# Designing a minibinder against a DUF2507 domain-containing protein

The target, a DUF2507 domain-containing protein: MNKFMTENTEHANEHVYFINQLYRDFLLPTILGDDNAPILYWAGKRIARHYDLANFEDLSDFFAMAEFGKLEKVKERRSSITFELSGQTVEDRLNSDSKEFSLESGMIAEAVQKETERVTESEINILKKEKKVQITAKFN

The starting binder, 66 residues long: NEDGKLLTKEEFKEAIRKTLIEEVGVPEEEVNELFDMIDKSSSDGDTKYSLSGVKILLKFLIFIFN

Structure prediction before any mutation:
């Protein structure tokens, strides 16, 4: 156990884990059907605005703190940036066949849009064999 | 339909609009962005949302934004 992790951090991880499995991966998709992805994508953009996530470092720090996973920038092109999301939380969700990463995708799209000052949208590609999720932010 | 009260898309939007603006503090322009996304992603006129489902969604949004 990391000396800097407290009992409160352990309980926070349990709550994040519970919310991801029950709400994000089961309850909300069941209730919202086809609207689940766009609603959570919108919610992700609002989270990024609220916390002023404006670049990769902000995203990476927030994702680690909130237990969304380890975020890495793996490819940068003239009009797109590809990120990879990994770590134990991501692995656990993929092992439970989760396909819901629109929340993370929305946060990335908004932060890249703020950084580039260009209209940005993102796309999700699940790499289940590698236990990773790719999110590509495309801007014009 | 015997499944109880289902909401049209417009009833769904109205049910969540007040809560998002007044309780969560979402700017009206951002709520309009959400409604535009919903309009693009679902069929017009079809009722797909229960009132209880809307309440669950709102509780989730309040939780993650606070």
């Amino acid at each position: 156990m990391n000396k800097f992790m407290t009992e409160n951090t352990e309980h926070a991880n349990e709550h994040v884990y519970f919310i991801n499995q029950l709400y994000r991966d089961f309850l909300l998709p069941t209730i919202l059907g086809d609207d689940n992805a766009p609603i959570l994508y919108w919610a992700g953009k609002r989270i990024a605005r609220h916390y002023d996530l404006a670049n990769f470092e902000d995203l990476s720090d927030f994702f680690a703190m909130a237990e969304f996973g380890k975020l890495e920038k793996v490819k940068e092109r003239r009009s797109s940036i590809t990120f990879e999301l990994s770590g134990q939380t991501v692995e656990d969700r993929l092992n439970s066949d989760s396909k819901e990463f629109s929340l993370e995708s929305g946060m990335i799209a908004e932060a890249v849009q703020k950084e580039t000052e260009r209209v940005t949208e993102s796309e999700i590609n699940i790499l289940k064999k590698e236990k990773k999720v790719q999110i590509t932010a495309k801007f014009n | 339909n015997e499944d109880g009260k289902l909401l049209t898309k417009e009833e769904f939007k109205e049910a969540i609009r007040k809560t998002l603006i007044e309780e969560v503090g979402v700017p009206e322009e951002e709520v309009n962005e959400l409604f535009d996304m919903i309009d693009k992603s679902s069929s017009d006129g079809d009722t797909k949302y229960s009132l209880s489902g809307v309440k669950i969604l709102l509780k989730f949004l309040i939780f993650i934004f606070n």

The site is mostly helical. The target offers a hydrophobic surface that includes L28, I31, L32, I39, W42 and I47, along with charges at D35, R46 and R49. Every structure and outcome here comes from computation, and none from experiment.

Each variant is compared with the reference, the best design so far. Target residues are marked as such; all others are the binder's.

## E33K/L34F

E33 forms a salt bridge with target R49, and L34 rests against target I39 and W42. Gain, loss or no change from E33K/L34F?

A predicted loss, with no reliable bound structure. Lysine may repel the arginine, or phenylalanine may fit poorly; the pair cannot tell us which.

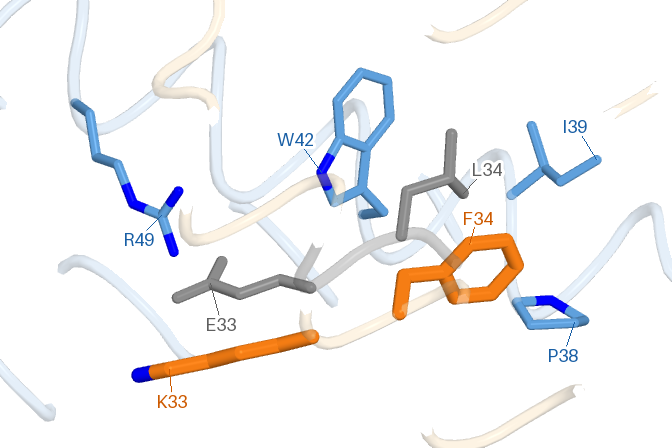
E33K/L34F overlaid on the reference pose near target I39, W42 and R49, with old side chains gray, new ones orange and target residues blue. In every panel, a dashed line is a polar contact in that particular model; the discussion ignores those that don't recur across predictions.

## Y49D

Y49, in a loop, lies against target D35 and hydrogen-bonds to it. Would Y49D help or hurt the interaction?

It is predicted to hurt, and the binder's placement becomes uncertain. The likely trouble is trading a hydrogen-bond donor for a negative charge beside another aspartate.

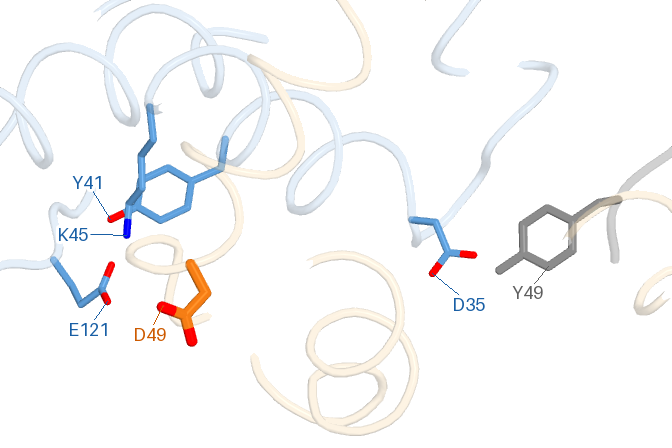
Y49D overlaid on the reference pose near target D35, Y41 and K45.

## L57F/F65L

In helix 3, L57 touches target L32 and I39, while F65 meets target W42, A43, R46 and I47. Does L57F/F65L leave the target bound more firmly than the reference does?

Yes, more firmly in the model, and this becomes the reference. F57 additionally reaches target L28, while L65 gives up target I47. At target D35, K9 gains a salt bridge as S41's hydrogen bond and Y49's packing disappear; F60 also leaves target L40. The ring at 57 may cover the hydrophobic surface better, though neither substitution can be credited alone.

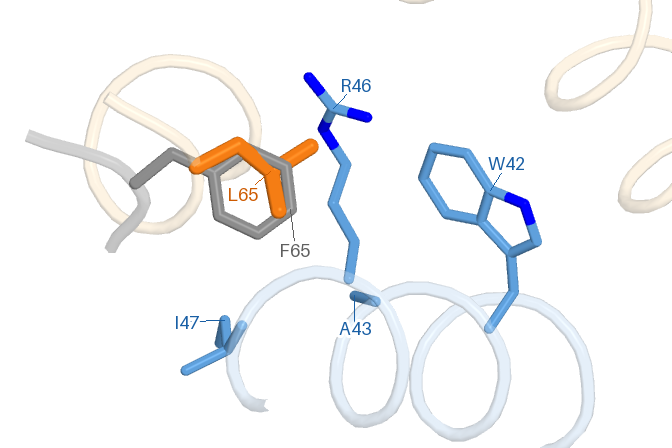
F65L beside target W42, A43, R46 and I47.

## T47R

Loop residue T47 has no lasting contact with the target. Where does T47R belong: stronger binder, weaker binder or no change?

Stronger binder, by prediction, and it is carried forward. R47 hydrogen-bonds to the backbone of target I31. Arginine's length probably lets it reach a carbonyl that threonine cannot.

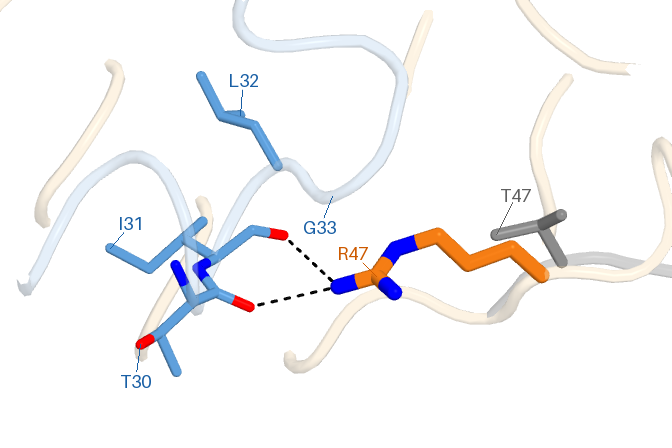
T47R beside target T30, I31, L32 and G33.

## K9L/S41L

K9 in helix 1 pairs with target D35. In the current reference, loop residue S41 hydrogen-bonds to that aspartate too and touches target P38. Is K9L/S41L a gain, a loss or no change?

A large computed loss. L9 makes no steady contact, and L41 keeps only target P38. Although Y49 now packs against target D35, that carboxylate has lost polar partners, which plausibly explains the cost.

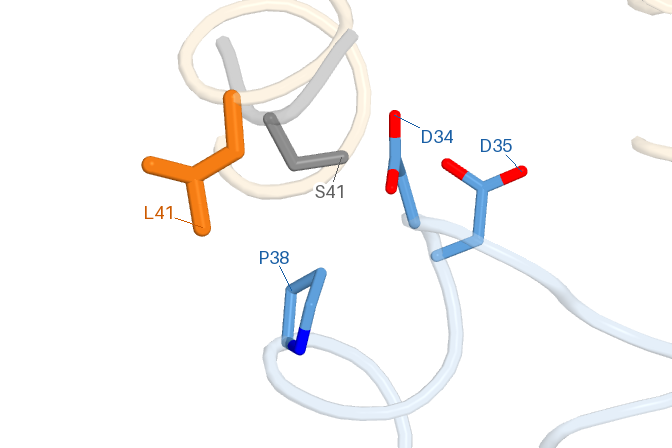
S41L beside target D34, D35 and P38.

## L20F/I38L

L20 in helix 1 leans on target W42, and I38 in helix 2 on target I39. Would L20F/I38L help or hurt?

It hurts badly in the prediction. F20 still meets target W42, and L38 touches target D35, P38 and I39. These contacts do not explain the loss, but they show that touching more residues need not mean a better fit.

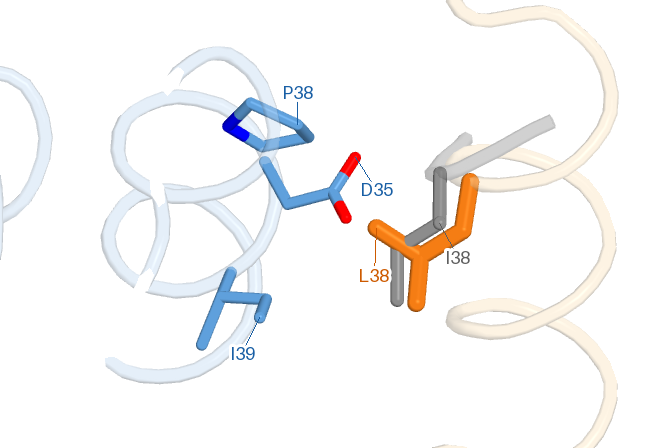
I38L beside target D35, P38 and I39.

## E30M/L34A/I64A

E30 in helix 2 forms salt bridges with target R46 and R49 and a backbone hydrogen bond with target W42. L34 contacts target I39 and W42, and I64 contacts target I47. Is the target held more firmly after E30M/L34A/I64A?

No, far less firmly by prediction, and no convincing pose emerges. Methionine removes a complementary charge and the alanines remove hydrophobic bulk; any of these could contribute.

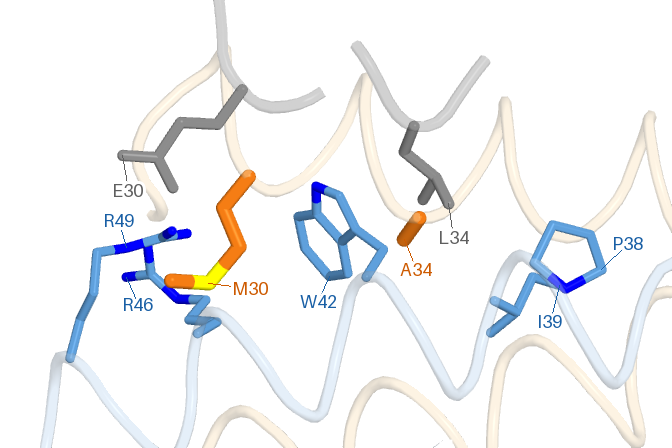
E30M and L34A overlaid on the reference pose near target I39, W42, R46 and R49.

## V26A

V26, in the loop after helix 1, touches target W42 and R46. Which bin takes V26A: stronger, weaker or no change?

Essentially no predicted change, so the reference stands. A26 keeps target W42, V24 picks up packing and a backbone hydrogen bond with target R46, and F12 reaches target D35. These contacts may make up for the smaller side chain.

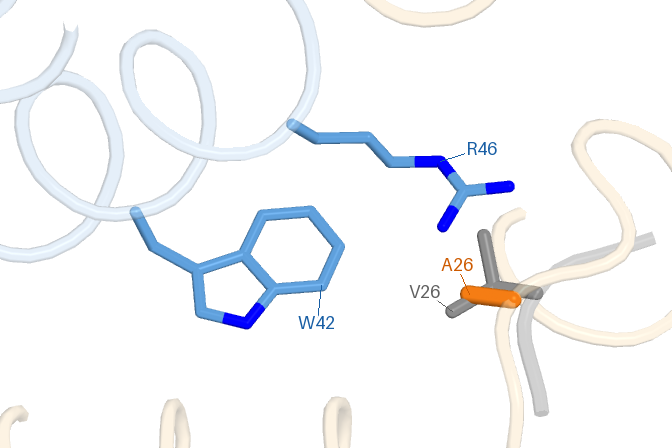
V26A beside target W42 and R46.

## L34W

L34 sits in helix 2 against target I39 and W42. Gain, loss or no change from L34W alone?

A large predicted loss, leaving no dependable pose. Tryptophan is probably too bulky for the space that leucine occupies.

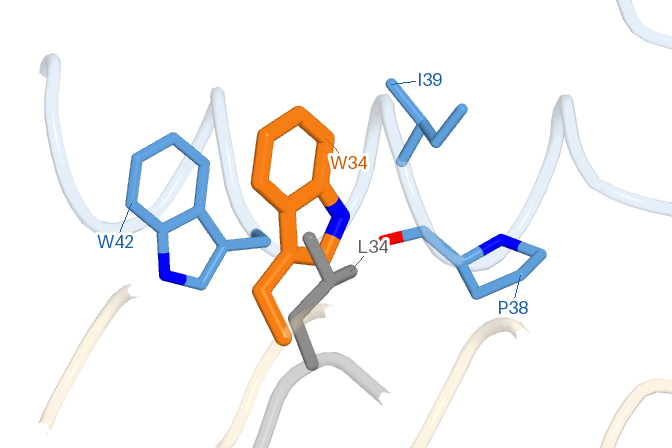
L34W beside target P38, I39 and W42.

## L34K

Take the same leucine, against target I39 and W42. Would L34K help or hurt?

It hurts greatly in the model, which again cannot place the binder with confidence. Burying a charge against nonpolar side chains is likely costly. Together with L34W, this suggests that position 34 needs both moderate size and hydrophobicity.

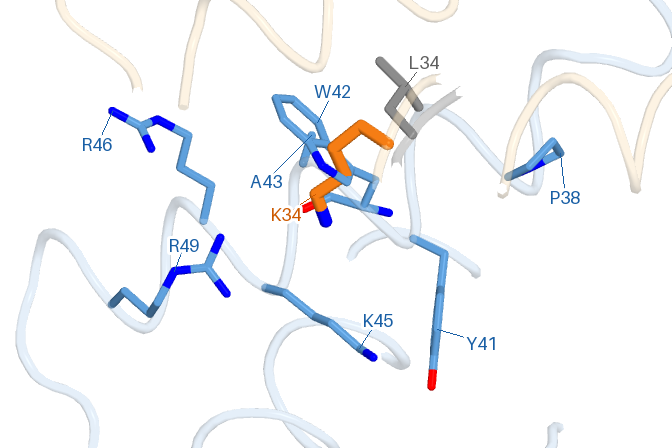
L34K overlaid on the reference pose near target P38, Y41 and W42.

## E30F/V54M/L65W

E30 pairs with target R46 and R49, V54 grazes target I31, and L65 lies against target W42, A43 and R46. Does E30F/V54M/L65W tighten the hold on the target?

No, the predicted hold is far weaker, with no trustworthy bound structure. As with E30M, the charge at 30 is gone, but the larger side chains could also crowd the interface.

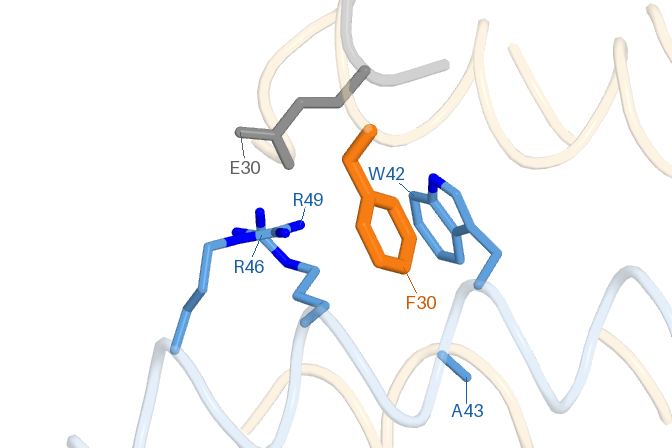
E30F overlaid on the reference pose near target W42, R46 and R49.

## V26A/M37L/F60Y

V26 touches target W42 and R46, M37 in helix 2 touches target Y41, and F60 in helix 3 touches target Y23 and L28. How would you sort V26A/M37L/F60Y: stronger, weaker or unchanged?

Stronger, as computed, and it becomes the reference. Y60 keeps the ring's contacts and adds a hydrogen bond to target N20. L37 meets target W42 instead, while A26 only brushes target R46. Elsewhere, F12, V24 and I38 gain packing against target D35, R46 and P38, respectively. Since V26A alone was neutral, the gain probably involves Y60, L37 or both.

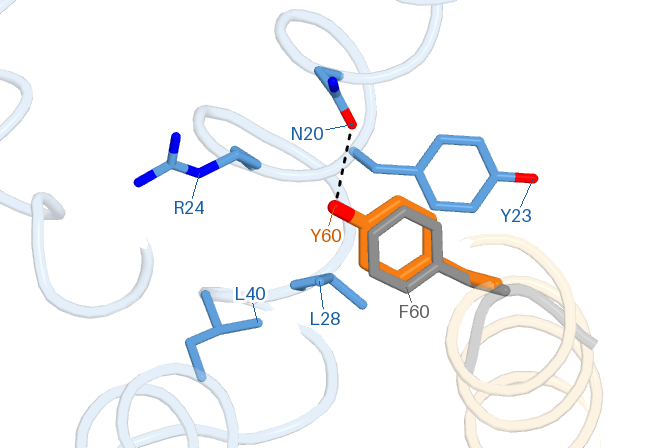
F60Y beside target N20, Y23 and L28.

## A26V/R47T/Y60F

A26 skims target R46, R47 now hydrogen-bonds to the backbone of target T30 and I31, and Y60 hydrogen-bonds to target N20. Gain, loss or no change from A26V/R47T/Y60F?

A large modelled loss. V26 regains target W42 and R46 as V24 loses its packing, but T47 makes no steady contact and F60 keeps only the ring's contacts. The missing hydrogen bonds are the likeliest cause, though their shares cannot be separated.

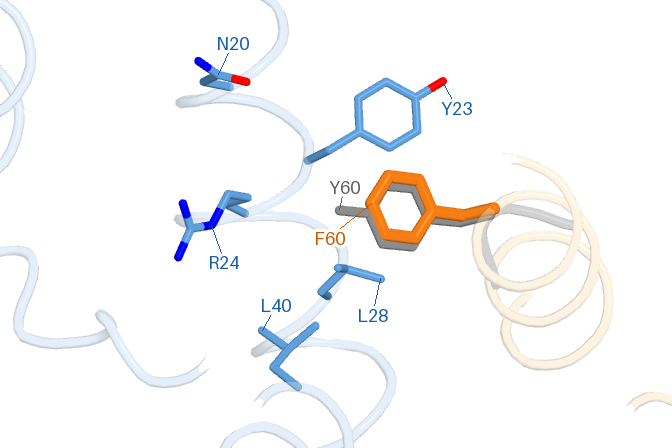
Y60F beside target N20, Y23 and L28.

## D36E/S50T

Neither D36 in helix 2 nor S50 in a loop consistently touches the target. Would D36E/S50T help or hurt?

It is predicted to hurt severely. Neither new residue engages the target, yet R47 loses its bonds to the target backbone and I38 leaves target P38, while E33 gains a salt bridge with target R49. Even conservative substitutions may shift how the loop carrying R47 sits.

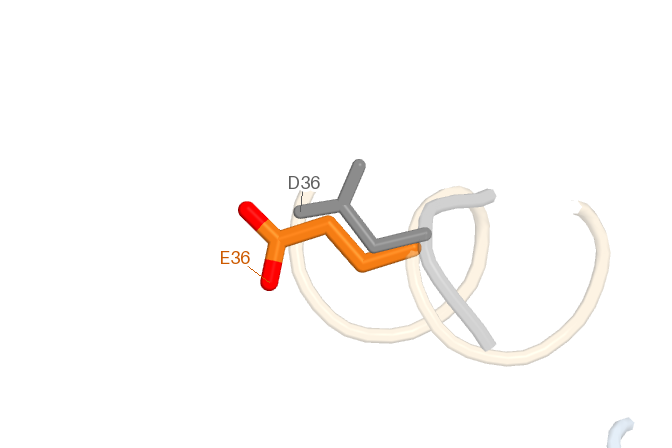
D36E, with no target residue close enough to draw.

## I21K/V31I

I21 in helix 1 and V31 in helix 2 have no steady partners on the target. Does I21K/V31I leave the target bound more firmly?

No, less firmly, by prediction. Both positions remain off the interface. S41 gains a hydrogen bond to target D35, but F12, L37 and I38 lose packing against target D35, W42 and P38, respectively. Perhaps the binder's own helices settle together differently.

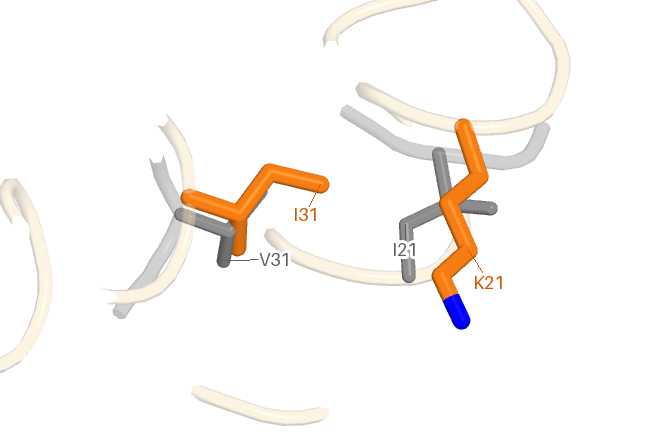
I21K/V31I, with no target residue close enough to draw.

## K9T/P27W/I56K

K9 pairs with target D35, loop residue P27 lightly touches target R46, and I56 in helix 3 rests on target Y23 and I31. Which bin for K9T/P27W/I56K: stronger, weaker or no change?

Much weaker in the prediction, with the pose unresolved. A lost salt bridge, a reshaped loop and a charge on a hydrophobic patch are all possible causes.

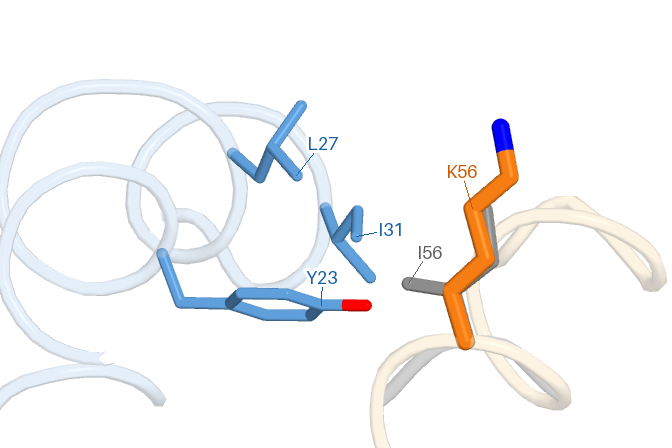
I56K beside target Y23, L27 and I31.

## S43V/R47T/I56E

Loop residue S43 grazes target D34, R47 bonds to the backbone of target T30 and I31, and I56 meets target Y23 and I31. Is S43V/R47T/I56E a gain, a loss or no change?

A large predicted loss. V43 still only grazes its neighbor, T47 loses the backbone bonds, and E56 exchanges packing for a hydrogen bond to target Y23. I38 also leaves target P38. The new bond apparently cannot repay what is lost.

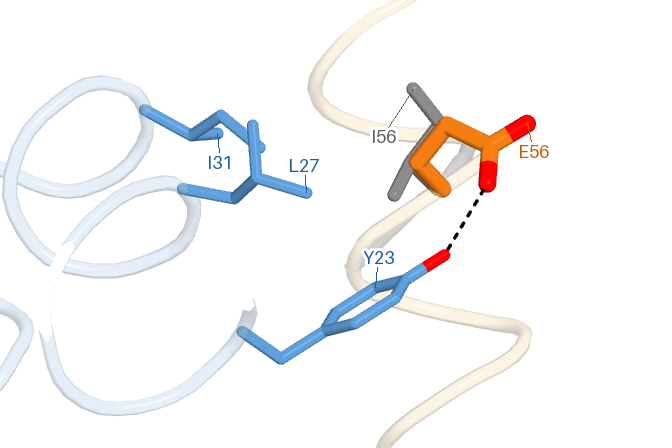
I56E beside target Y23, L27 and I31.

## K59N

K59 in helix 3 makes no lasting target contact. Would K59N help or hurt?

Neither, really, according to the model, and the reference is kept. N59 also stays clear of the target, which may explain the tolerance. V24 gains a backbone hydrogen bond with target R46, without evident benefit.

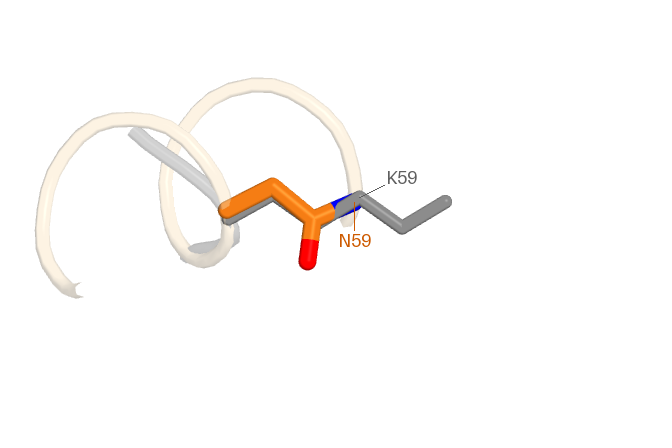
K59N, with no target residue close enough to draw.

## The resulting design

The best design overall: NEDGKLLTKEEFKEAIRKTLIEEVGAPEEEVNELFDLIDKSSSDGDRKYSLSGVKIFLKYLIFILN

It carries V26A/M37L/T47R/L57F/F60Y/F65L and is predicted to be a far better binder than the start, with a confidently modelled interface.

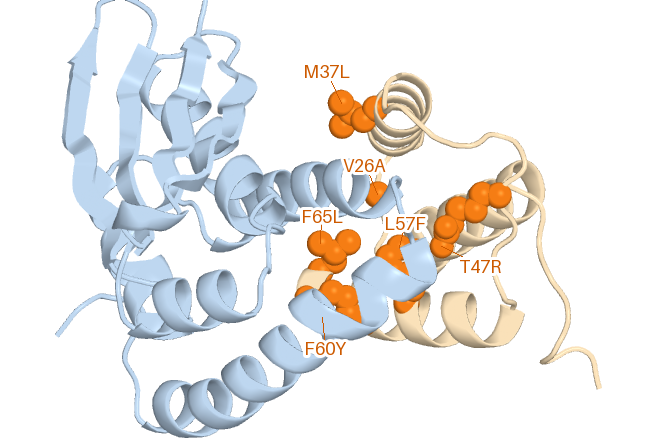
The final complex, with the target pale blue, the binder pale orange and side chains that differ from the start as orange spheres.

## What this target wants from a binder

The predictions favor a hydrophobic center of well-fitted side chains. L20, L34, L37 and L65 gather around target W42; F12, I38 and F57 meet target I39; and I56 and I64 cover target I31 and I47, respectively. The evidence is clearest at position 34, where leucine far outperforms both tryptophan and lysine.

Around that center, they favor matched polar partners: an arginine at 47 for the backbone of target T30 and I31, an acid at 30 for target R46 and R49, K9 and Y49 for target D35, and a tyrosine at 60 for target N20. Of these, only positions 47 and 49 are tested alone.

The predictions argue against bulk or charge at 34 and an acid at 49. Less directly, they discourage charge at 56 and stripping away the polar partners. Positions outside the interface also call for care, since even mild substitutions there can come with lost contacts elsewhere.